# Side-chain substitutions in a nanobody modelled against ribonuclease P subunit p14

The starting design is a 125-residue nanobody (VHH) modelled against ribonuclease P protein subunit p14, isoform X2, from Scomber. It sits mainly on an acidic, polar target loop, which all three of its CDRs help to surround. All structures and binding effects described here are computed predictions, not laboratory measurements.

Target sequence: MKSDNKKDEPAVFKRVVSKNASPYNYMKVSLVLEDESTRLTAIELKQFIITGLKSLYGEVGAALSFDLLKYDEDTLTAFLRVSSRGLVKLWSSLTLLGFYQNQACAFRVLQVSPFLLALTGNSRDLQLD

Starting nanobody sequence: EVQLQASGGGFVQPGGSLRLSCAASGYNFGTFNMGWFRQAPGKEREFVSAINAGGSGSTYYADSVKGRFTISRDNSKNTVYLQMNSLRAEDTATYYCAPVVRRRGRFRVRSDDYWGQGTQVTVSS

Backbone model:
Amino acid sequence: MKSDNKKDEPAVFKRVVSKNASPYNYMKVSLVLEDESTRLTAIELKQFIITGLKSLYGEVGAALSFDLLKYDEDTLTAFLRVSSRGLVKLWSSLTLLGFYQNQACAFRVLQVSPFLLALTGNSRDLQLD
Amino acid sequence: EVQLQASGGGFVQPGGSLRLSCAASGYNFGTFNMGWFRQAPGKEREFVSAINAGGSGSTYYADSVKGRFTISRDNSKNTVYLQMNSLRAEDTATYYCAPVVRRRGRFRVRSDDYWGQGTQVTVSS
Repeated sequence: MKSDNKKDEPAVFKRVVSKNASPYNYMKVSLVLEDESTRLTAIELKQFIITGLKSLYGEVGAALSFDLLKYDEDTLTAFLRVSSRGLVKLWSSLTLLGFYQNQACAFRVLQVSPFLLALTGNSRDLQLD
Repeated sequence: EVQLQASGGGFVQPGGSLRLSCAASGYNFGTFNMGWFRQAPGKEREFVSAINAGGSGSTYYADSVKGRFTISRDNSKNTVYLQMNSLRAEDTATYYCAPVVRRRGRFRVRSDDYWGQGTQVTVSS
């Protein structure tokens, strides 16, 4: 039996305060498609994500602002920035997207963080402009 | 159903050039990755070249044709091209175009239903 002393006290409020320090969240995602040769430009990827937002949340969702900070077309791996208020909408829309044009697909959400550098775990892998 | 018509084949001397065309009909031509395959008499059909529909338009070539063949596409005409330069006798084959997929590092036709009649290329003195 684990040592159980759970602090059910207002430590939750402390964590909530720390959470409110960041206006943005960052997502590292990769798009996996049935066809390994299929590629998207940054514009095509962003438009595809917008269709998911529109499908789930209508025109209000299509207006959700997010940024594509870094994108590797060869691995279909992207770093997205979105307001913390928009994170759930963006994440839900990525999870819903299961079909791209004429093939099955899935987004893999690899990491989510209020800090960009946390997404790599290795600053050498992230080339900032 | 996408219908594919390959054309532009013919008889050519070694070292010559030909340009093959593959006209497709269908709503989503611009969304298909397209490729060329060839089949010589008595041999299995083999991959020649492929071009992505999206992205930066990446191209792929079999080792036997790299540097001599160039694939391209014109989505406004629903057409894929294969420019064949420095032709050799071993390039003699029926050439087919088809939508392709890449799985486990290999290009394959998306469905056997896409094999049309092809176009004959004969390279001989």

Numbering is sequential along each chain and follows no antibody scheme. The binder's CDR3 runs along target Glu34 to Ser37, making backbone hydrogen bonds and salt bridges. CDR2 reaches target Ser37, Arg39, Glu44 and Glu73, while CDR1 meets Asp35, Ser37, Thr38, Gln101 and Asn102. Each design is built on and compared with the template, the best design up to that point.

## 1. V101I

Should V101I be adopted, the target is predicted to be held more tightly. In CDR3, Val101 rests against target Asp35, whereas isoleucine reaches Glu34 as well. The extra carbon probably extends the packing while preserving the branched shape. This design becomes the template.

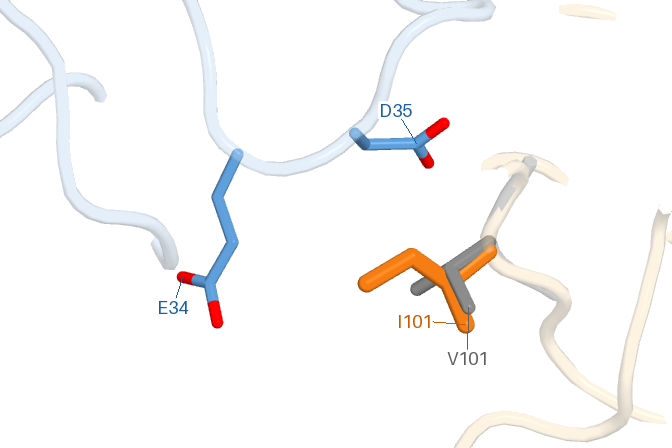
V101I beside target Glu34 and Asp35, with the old side chain gray, the new one orange and target residues blue. Here and below, any dashes link polar atoms that lie close in one sampled model; the text follows the consensus of the predictions, so the two can differ.

## 2. F32Y

When F32Y is applied, predicted binding remains about the same. Either ring at this CDR1 position lies against target Asn102, so the added hydroxyl seems to offer little. Binder Arg110 gains a hydrogen bond to Asn102 without evident benefit, and the template is retained.

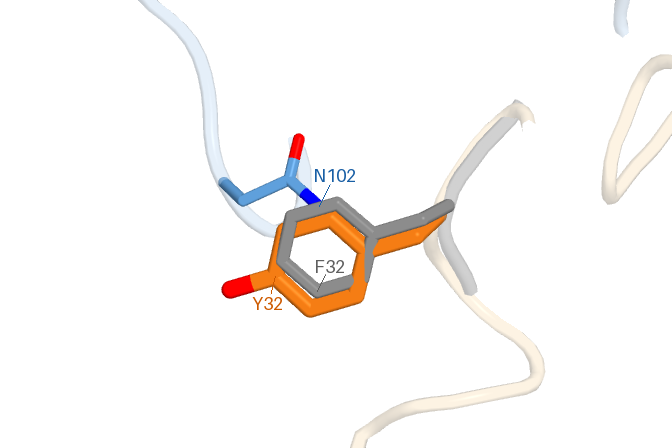
F32Y beside target Asn102.

## 3. S58R + V100T

According to the prediction, S58R + V100T makes the binder better at holding the target. Ser58 in CDR2 has no lasting contact, but arginine forms salt bridges with target Glu73 and Asp74 and lies against Arg39. The bridges plausibly outweigh both the nearby like charge and the loss of binder Ser56's hydrogen bonds to Glu73. CDR3 position 100 only grazes target Asp35 as either valine or threonine. Neither substitution is tested alone, and both enter the template.

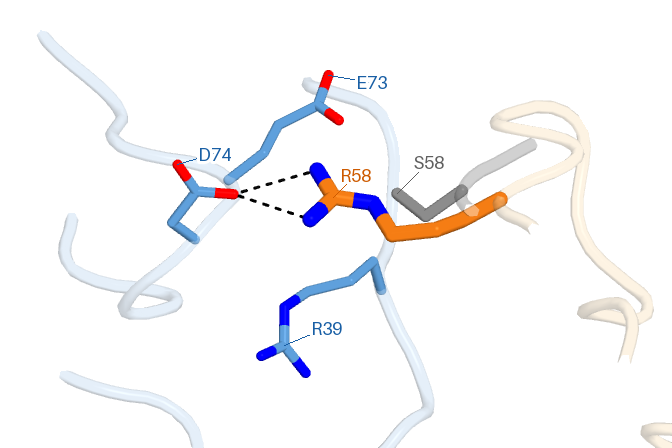
S58R with target Arg39, Glu73 and Asp74.

## 4. N52S + R102P

With N52S + R102P, the expected hold on the target is far weaker. In the template, Asn52 of CDR2 hydrogen-bonds to the backbone of target Ser37 and Arg39, and Arg102 of CDR3 bonds through its own backbone to Asp35 and Glu36. The variant cannot be placed reliably, so its contacts are unknown. Serine may be too short, and proline lacks a backbone NH, but their effects cannot be separated. The template stands.

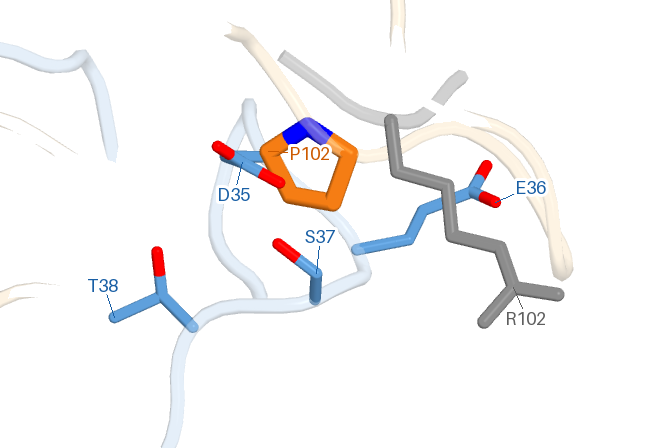
R102P, laid onto the earlier design's pose, with target Asp35, Glu36, Ser37 and Thr38.

## 5. N52Q + R103H

When N52Q + R103H is applied, modelled binding weakens greatly. The longer Gln52 keeps the hydrogen bond to the target's Ser37 backbone but loses that to Arg39. In CDR3, His103 gives up arginine's salt bridge with target Glu34 and merely brushes Glu36. Either loss could matter, and a regained bond from binder Ser56 to target Glu73 does not compensate. The pair is discarded.

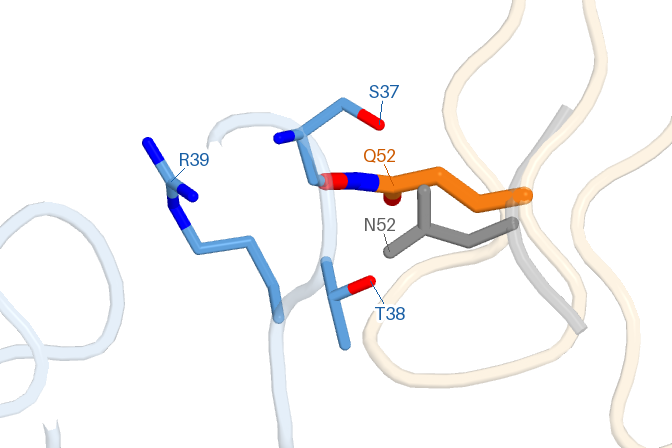
N52Q with target Ser37, Thr38 and Arg39.

## 6. A53Q + F107N

The prediction is that A53Q + F107N makes the binder much worse at holding the target. In the template, Ala53 of CDR2 lightly contacts target Gln101, and Phe107 of CDR3 leans on Ser37. No dependable arrangement emerges for the variant. Crowding by glutamine and loss of the ring are both possible causes. Neither substitution is kept.

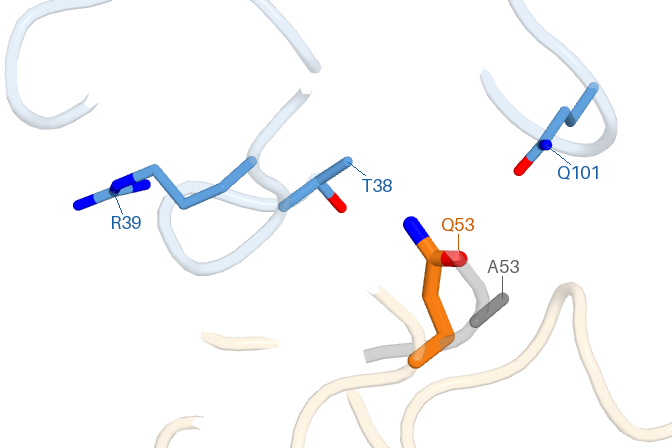
A53Q with target Thr38, Arg39 and Gln101.

## 7. F107N

Should F107N be adopted alone, the predicted hold will be far weaker. The small, polar asparagine loses touch with target Ser37, and binder framework residue Tyr60 loses its hydrogen bond to that residue's backbone. Binder Asn33 and Asn52 make new bonds to Ser37, yet these apparently cannot replace the ring's packing. F107N could therefore account for the previous result, leaving the effect of A53Q unknown. The template keeps Phe107.

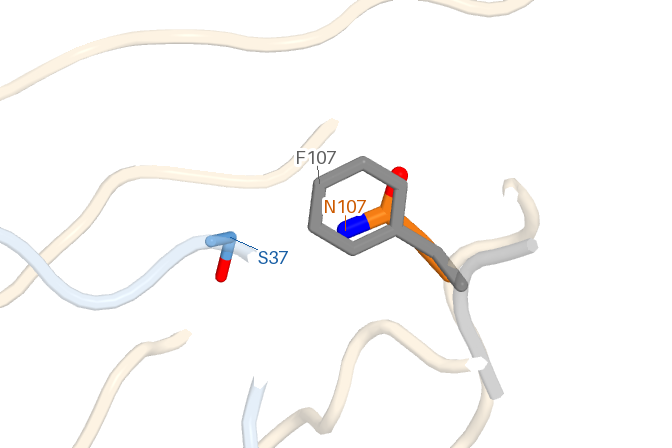
F107N beside target Ser37.

## 8. T100N + R103W

When T100N + R103W is applied, predicted binding weakens. Binder Asn100 remains peripheral, skimming target Ser37 as well as Asp35. Trp103 makes only glancing contact with target Glu34 and Glu36 and cannot form arginine's salt bridge. As with histidine, losing that charge pair is a plausible cause, although neither replacement is tested alone. The template is unchanged.

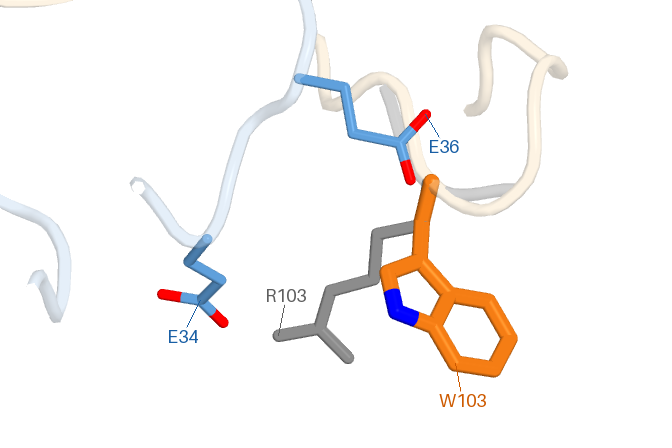
R103W with target Glu34 and Glu36.

## 9. T31E

According to the prediction, T31E leaves the binder about as good at holding the target. Glutamate at this CDR1 position preserves the packing against target Gln101 and the backbone hydrogen bond to Asn102. Threonine's additional bond to Asn102 disappears, suggesting that it contributes little. The template retains Thr31.

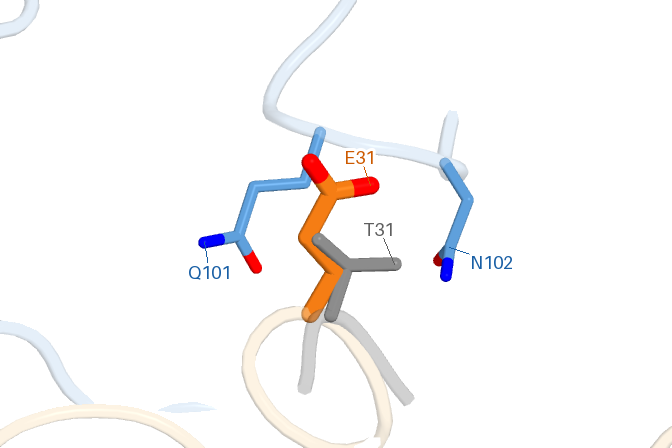
T31E with target Gln101 and Asn102.

## 10. F32W

Should F32W be adopted, the target is expected to be held about equally tightly. Tryptophan makes lighter contact with target Asn102 than phenylalanine does. Together with the tyrosine result, this suggests that the position accepts different aromatic rings without gaining from a larger one. Phe32 stays.

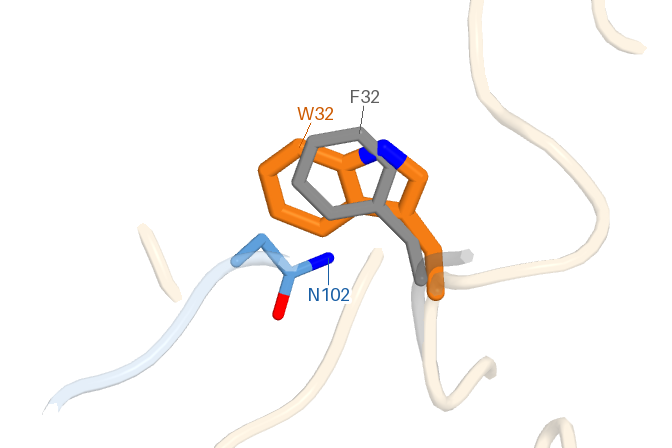
F32W beside target Asn102.

## 11. N52D + S56P

When N52D + S56P is applied, computed binding weakens sharply. Both sites lie in CDR2, where the template's Asn52 bonds to the target backbone and Ser56 sits at the fringe of target Arg39, Thr41 and Glu73. The variant's placement is too uncertain to give contacts. Aspartate removes a hydrogen-bond donor and proline restricts the loop, so either could be responsible. Neither is carried forward.

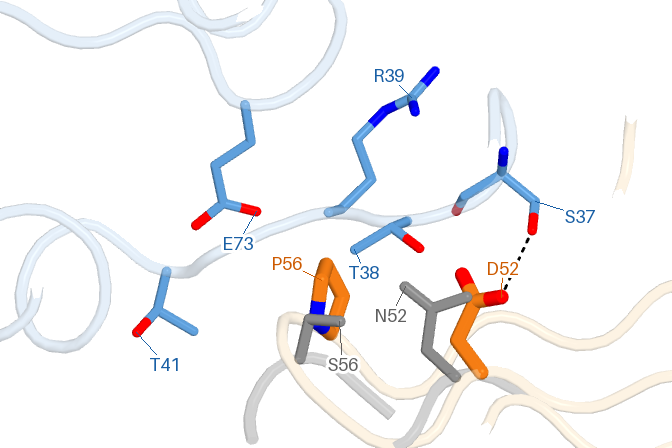
N52D and S56P with target Ser37, Thr38, Arg39, Thr41 and Glu73.

## 12. R106V + D113N

According to the prediction, R106V + D113N improves the binder's hold on the target. Neither CDR3 position contacts the target consistently, before or after. Elsewhere, binder Ser56 now settles against target Arg39 and hydrogen-bonds to its backbone. An indirect effect on loop shape is possible, but the contacts do not establish a cause or show which substitution matters. Both join the template.

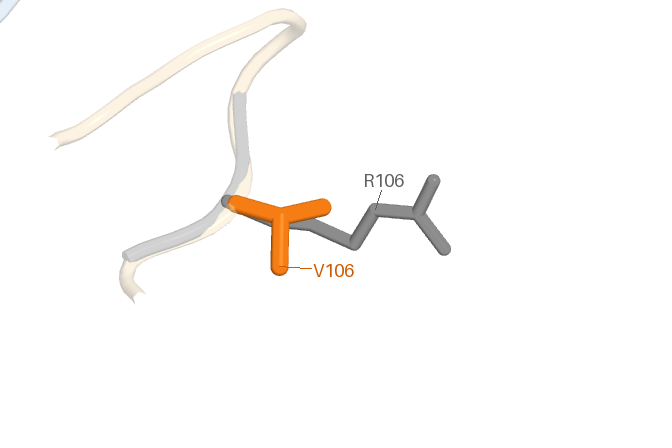
R106V, with no target residue close enough to be drawn.

## 13. N52E + G105V

Should N52E + G105V be adopted, the modelled hold will be much weaker. The template's Asn52 lies against target Thr38 between its backbone partners, and Gly105 in CDR3 bonds through its backbone to target Glu36. The variant has no trustworthy bound position. Glutamate adds length and charge, while valine may disfavor a turn that glycine allows; their contributions are unresolved. The template stands.

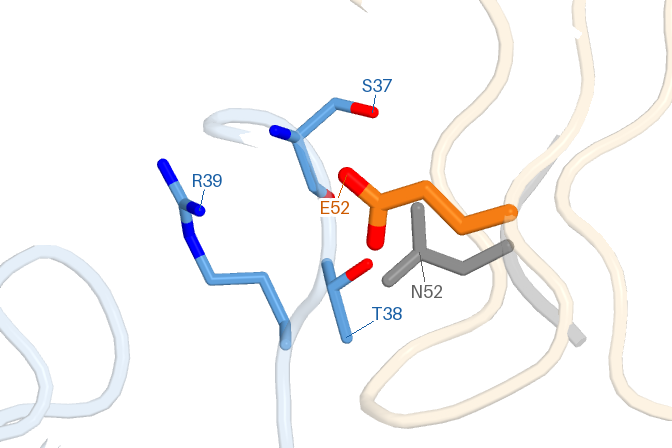
N52E with target Ser37, Thr38 and Arg39.

## 14. F32L + N33R

When F32L + N33R is applied, predicted binding falls steeply. In the template's CDR1, Phe32 meets target Asn102, and Asn33 hydrogen-bonds to Asp35 and Thr38. The variant cannot be positioned with confidence. Arginine may be too large for asparagine's site despite the nearby acid, although loss of the aromatic ring may also contribute. Both substitutions are dropped.

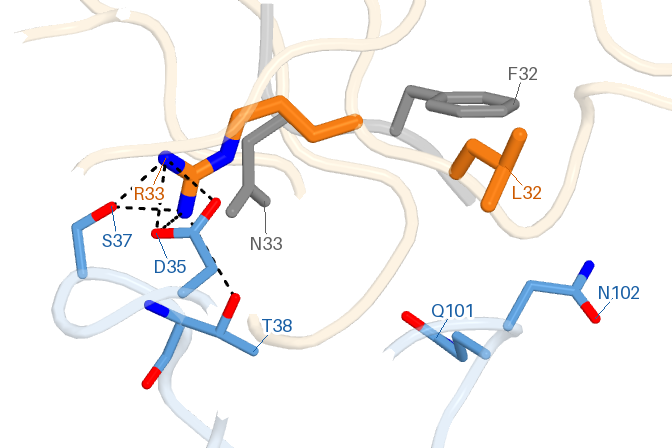
N33R and F32L with target Asp35, Ser37, Thr38, Gln101 and Asn102.

## 15. N52D

According to the prediction, N52D alone makes the binder far worse at holding the target. Aspartate keeps the contact with target Thr38 and the bond to the Arg39 backbone, but loses the bond to the Ser37 backbone. Binder Ser56 also loses its bond to Arg39, while Asn33 gains one to Ser37. Since aspartate matches asparagine in size, the missing amide donor or added charge is the likely cause. Together with the serine, glutamine and glutamate designs, this suggests a need for a short, neutral amide. Asn52 is retained.

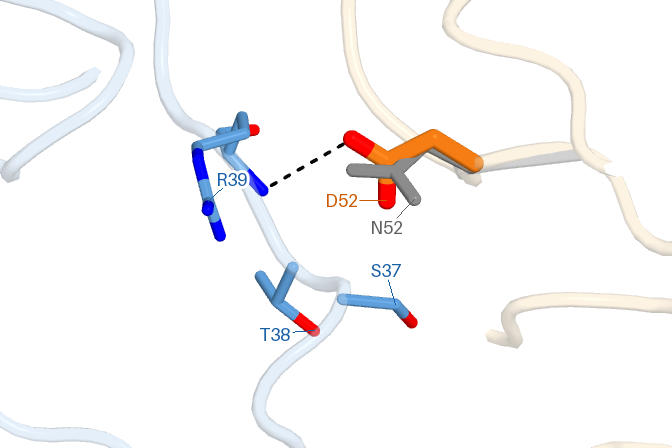
N52D with target Ser37, Thr38 and Arg39.

## The resulting design and the target's preferences

The best design is number 12, carrying S58R + V100T + V101I + R106V + D113N. It is predicted to bind far better than the starting design, with a confidently modelled interface.

Its sequence: EVQLQASGGGFVQPGGSLRLSCAASGYNFGTFNMGWFRQAPGKEREFVSAINAGGSGRTYYADSVKGRFTISRDNSKNTVYLQMNSLRAEDTATYYCAPTIRRRGVFRVRSDNYWGQGTQVTVSS

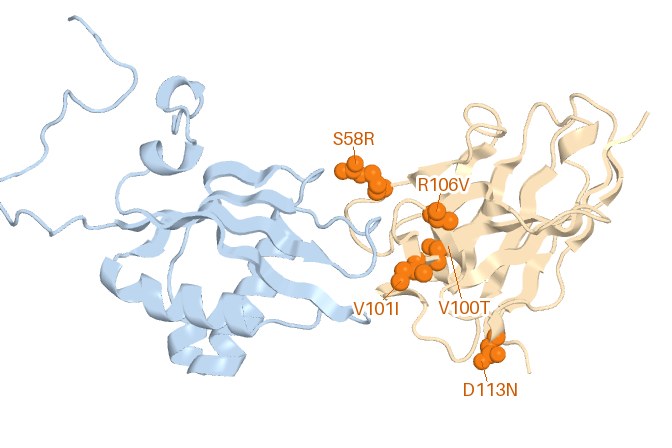
The whole final complex, with the target pale blue, the binder pale orange and side chains that differ from the start as orange spheres.

The predictions favor a binder that follows the target loop from Glu34 to Arg39 with closely fitted hydrogen bonds and packing. Single substitutions give the clearest guidance: asparagine at binder position 52 for the target backbone, phenylalanine at 107 against Ser37, and isoleucine at 101 against Glu34 and Asp35.

Paired substitutions suggest, less firmly, arginine at binder position 58 for target Glu73 and Asp74, arginine at 103 for Glu34, and a compact polar residue at 33 for Asp35 and Thr38. They also favor preserving the backbone bonds of binder Arg102 and Gly105, which lie on either side of Arg104's bond to target Glu36. Val106 and Asn113 are favored together, for reasons that remain unclear. Binder position 31 tolerates glutamate, and 32 accepts tyrosine or tryptophan, without predicted gain.

The changes to avoid are replacing binder Asn52, especially with an acid, and exchanging Phe107 for a small polar residue. Removing the charge at 103, adding bulk at 33 or 105, and placing proline at 56 or 102 also appear risky, though each was tested only alongside another substitution.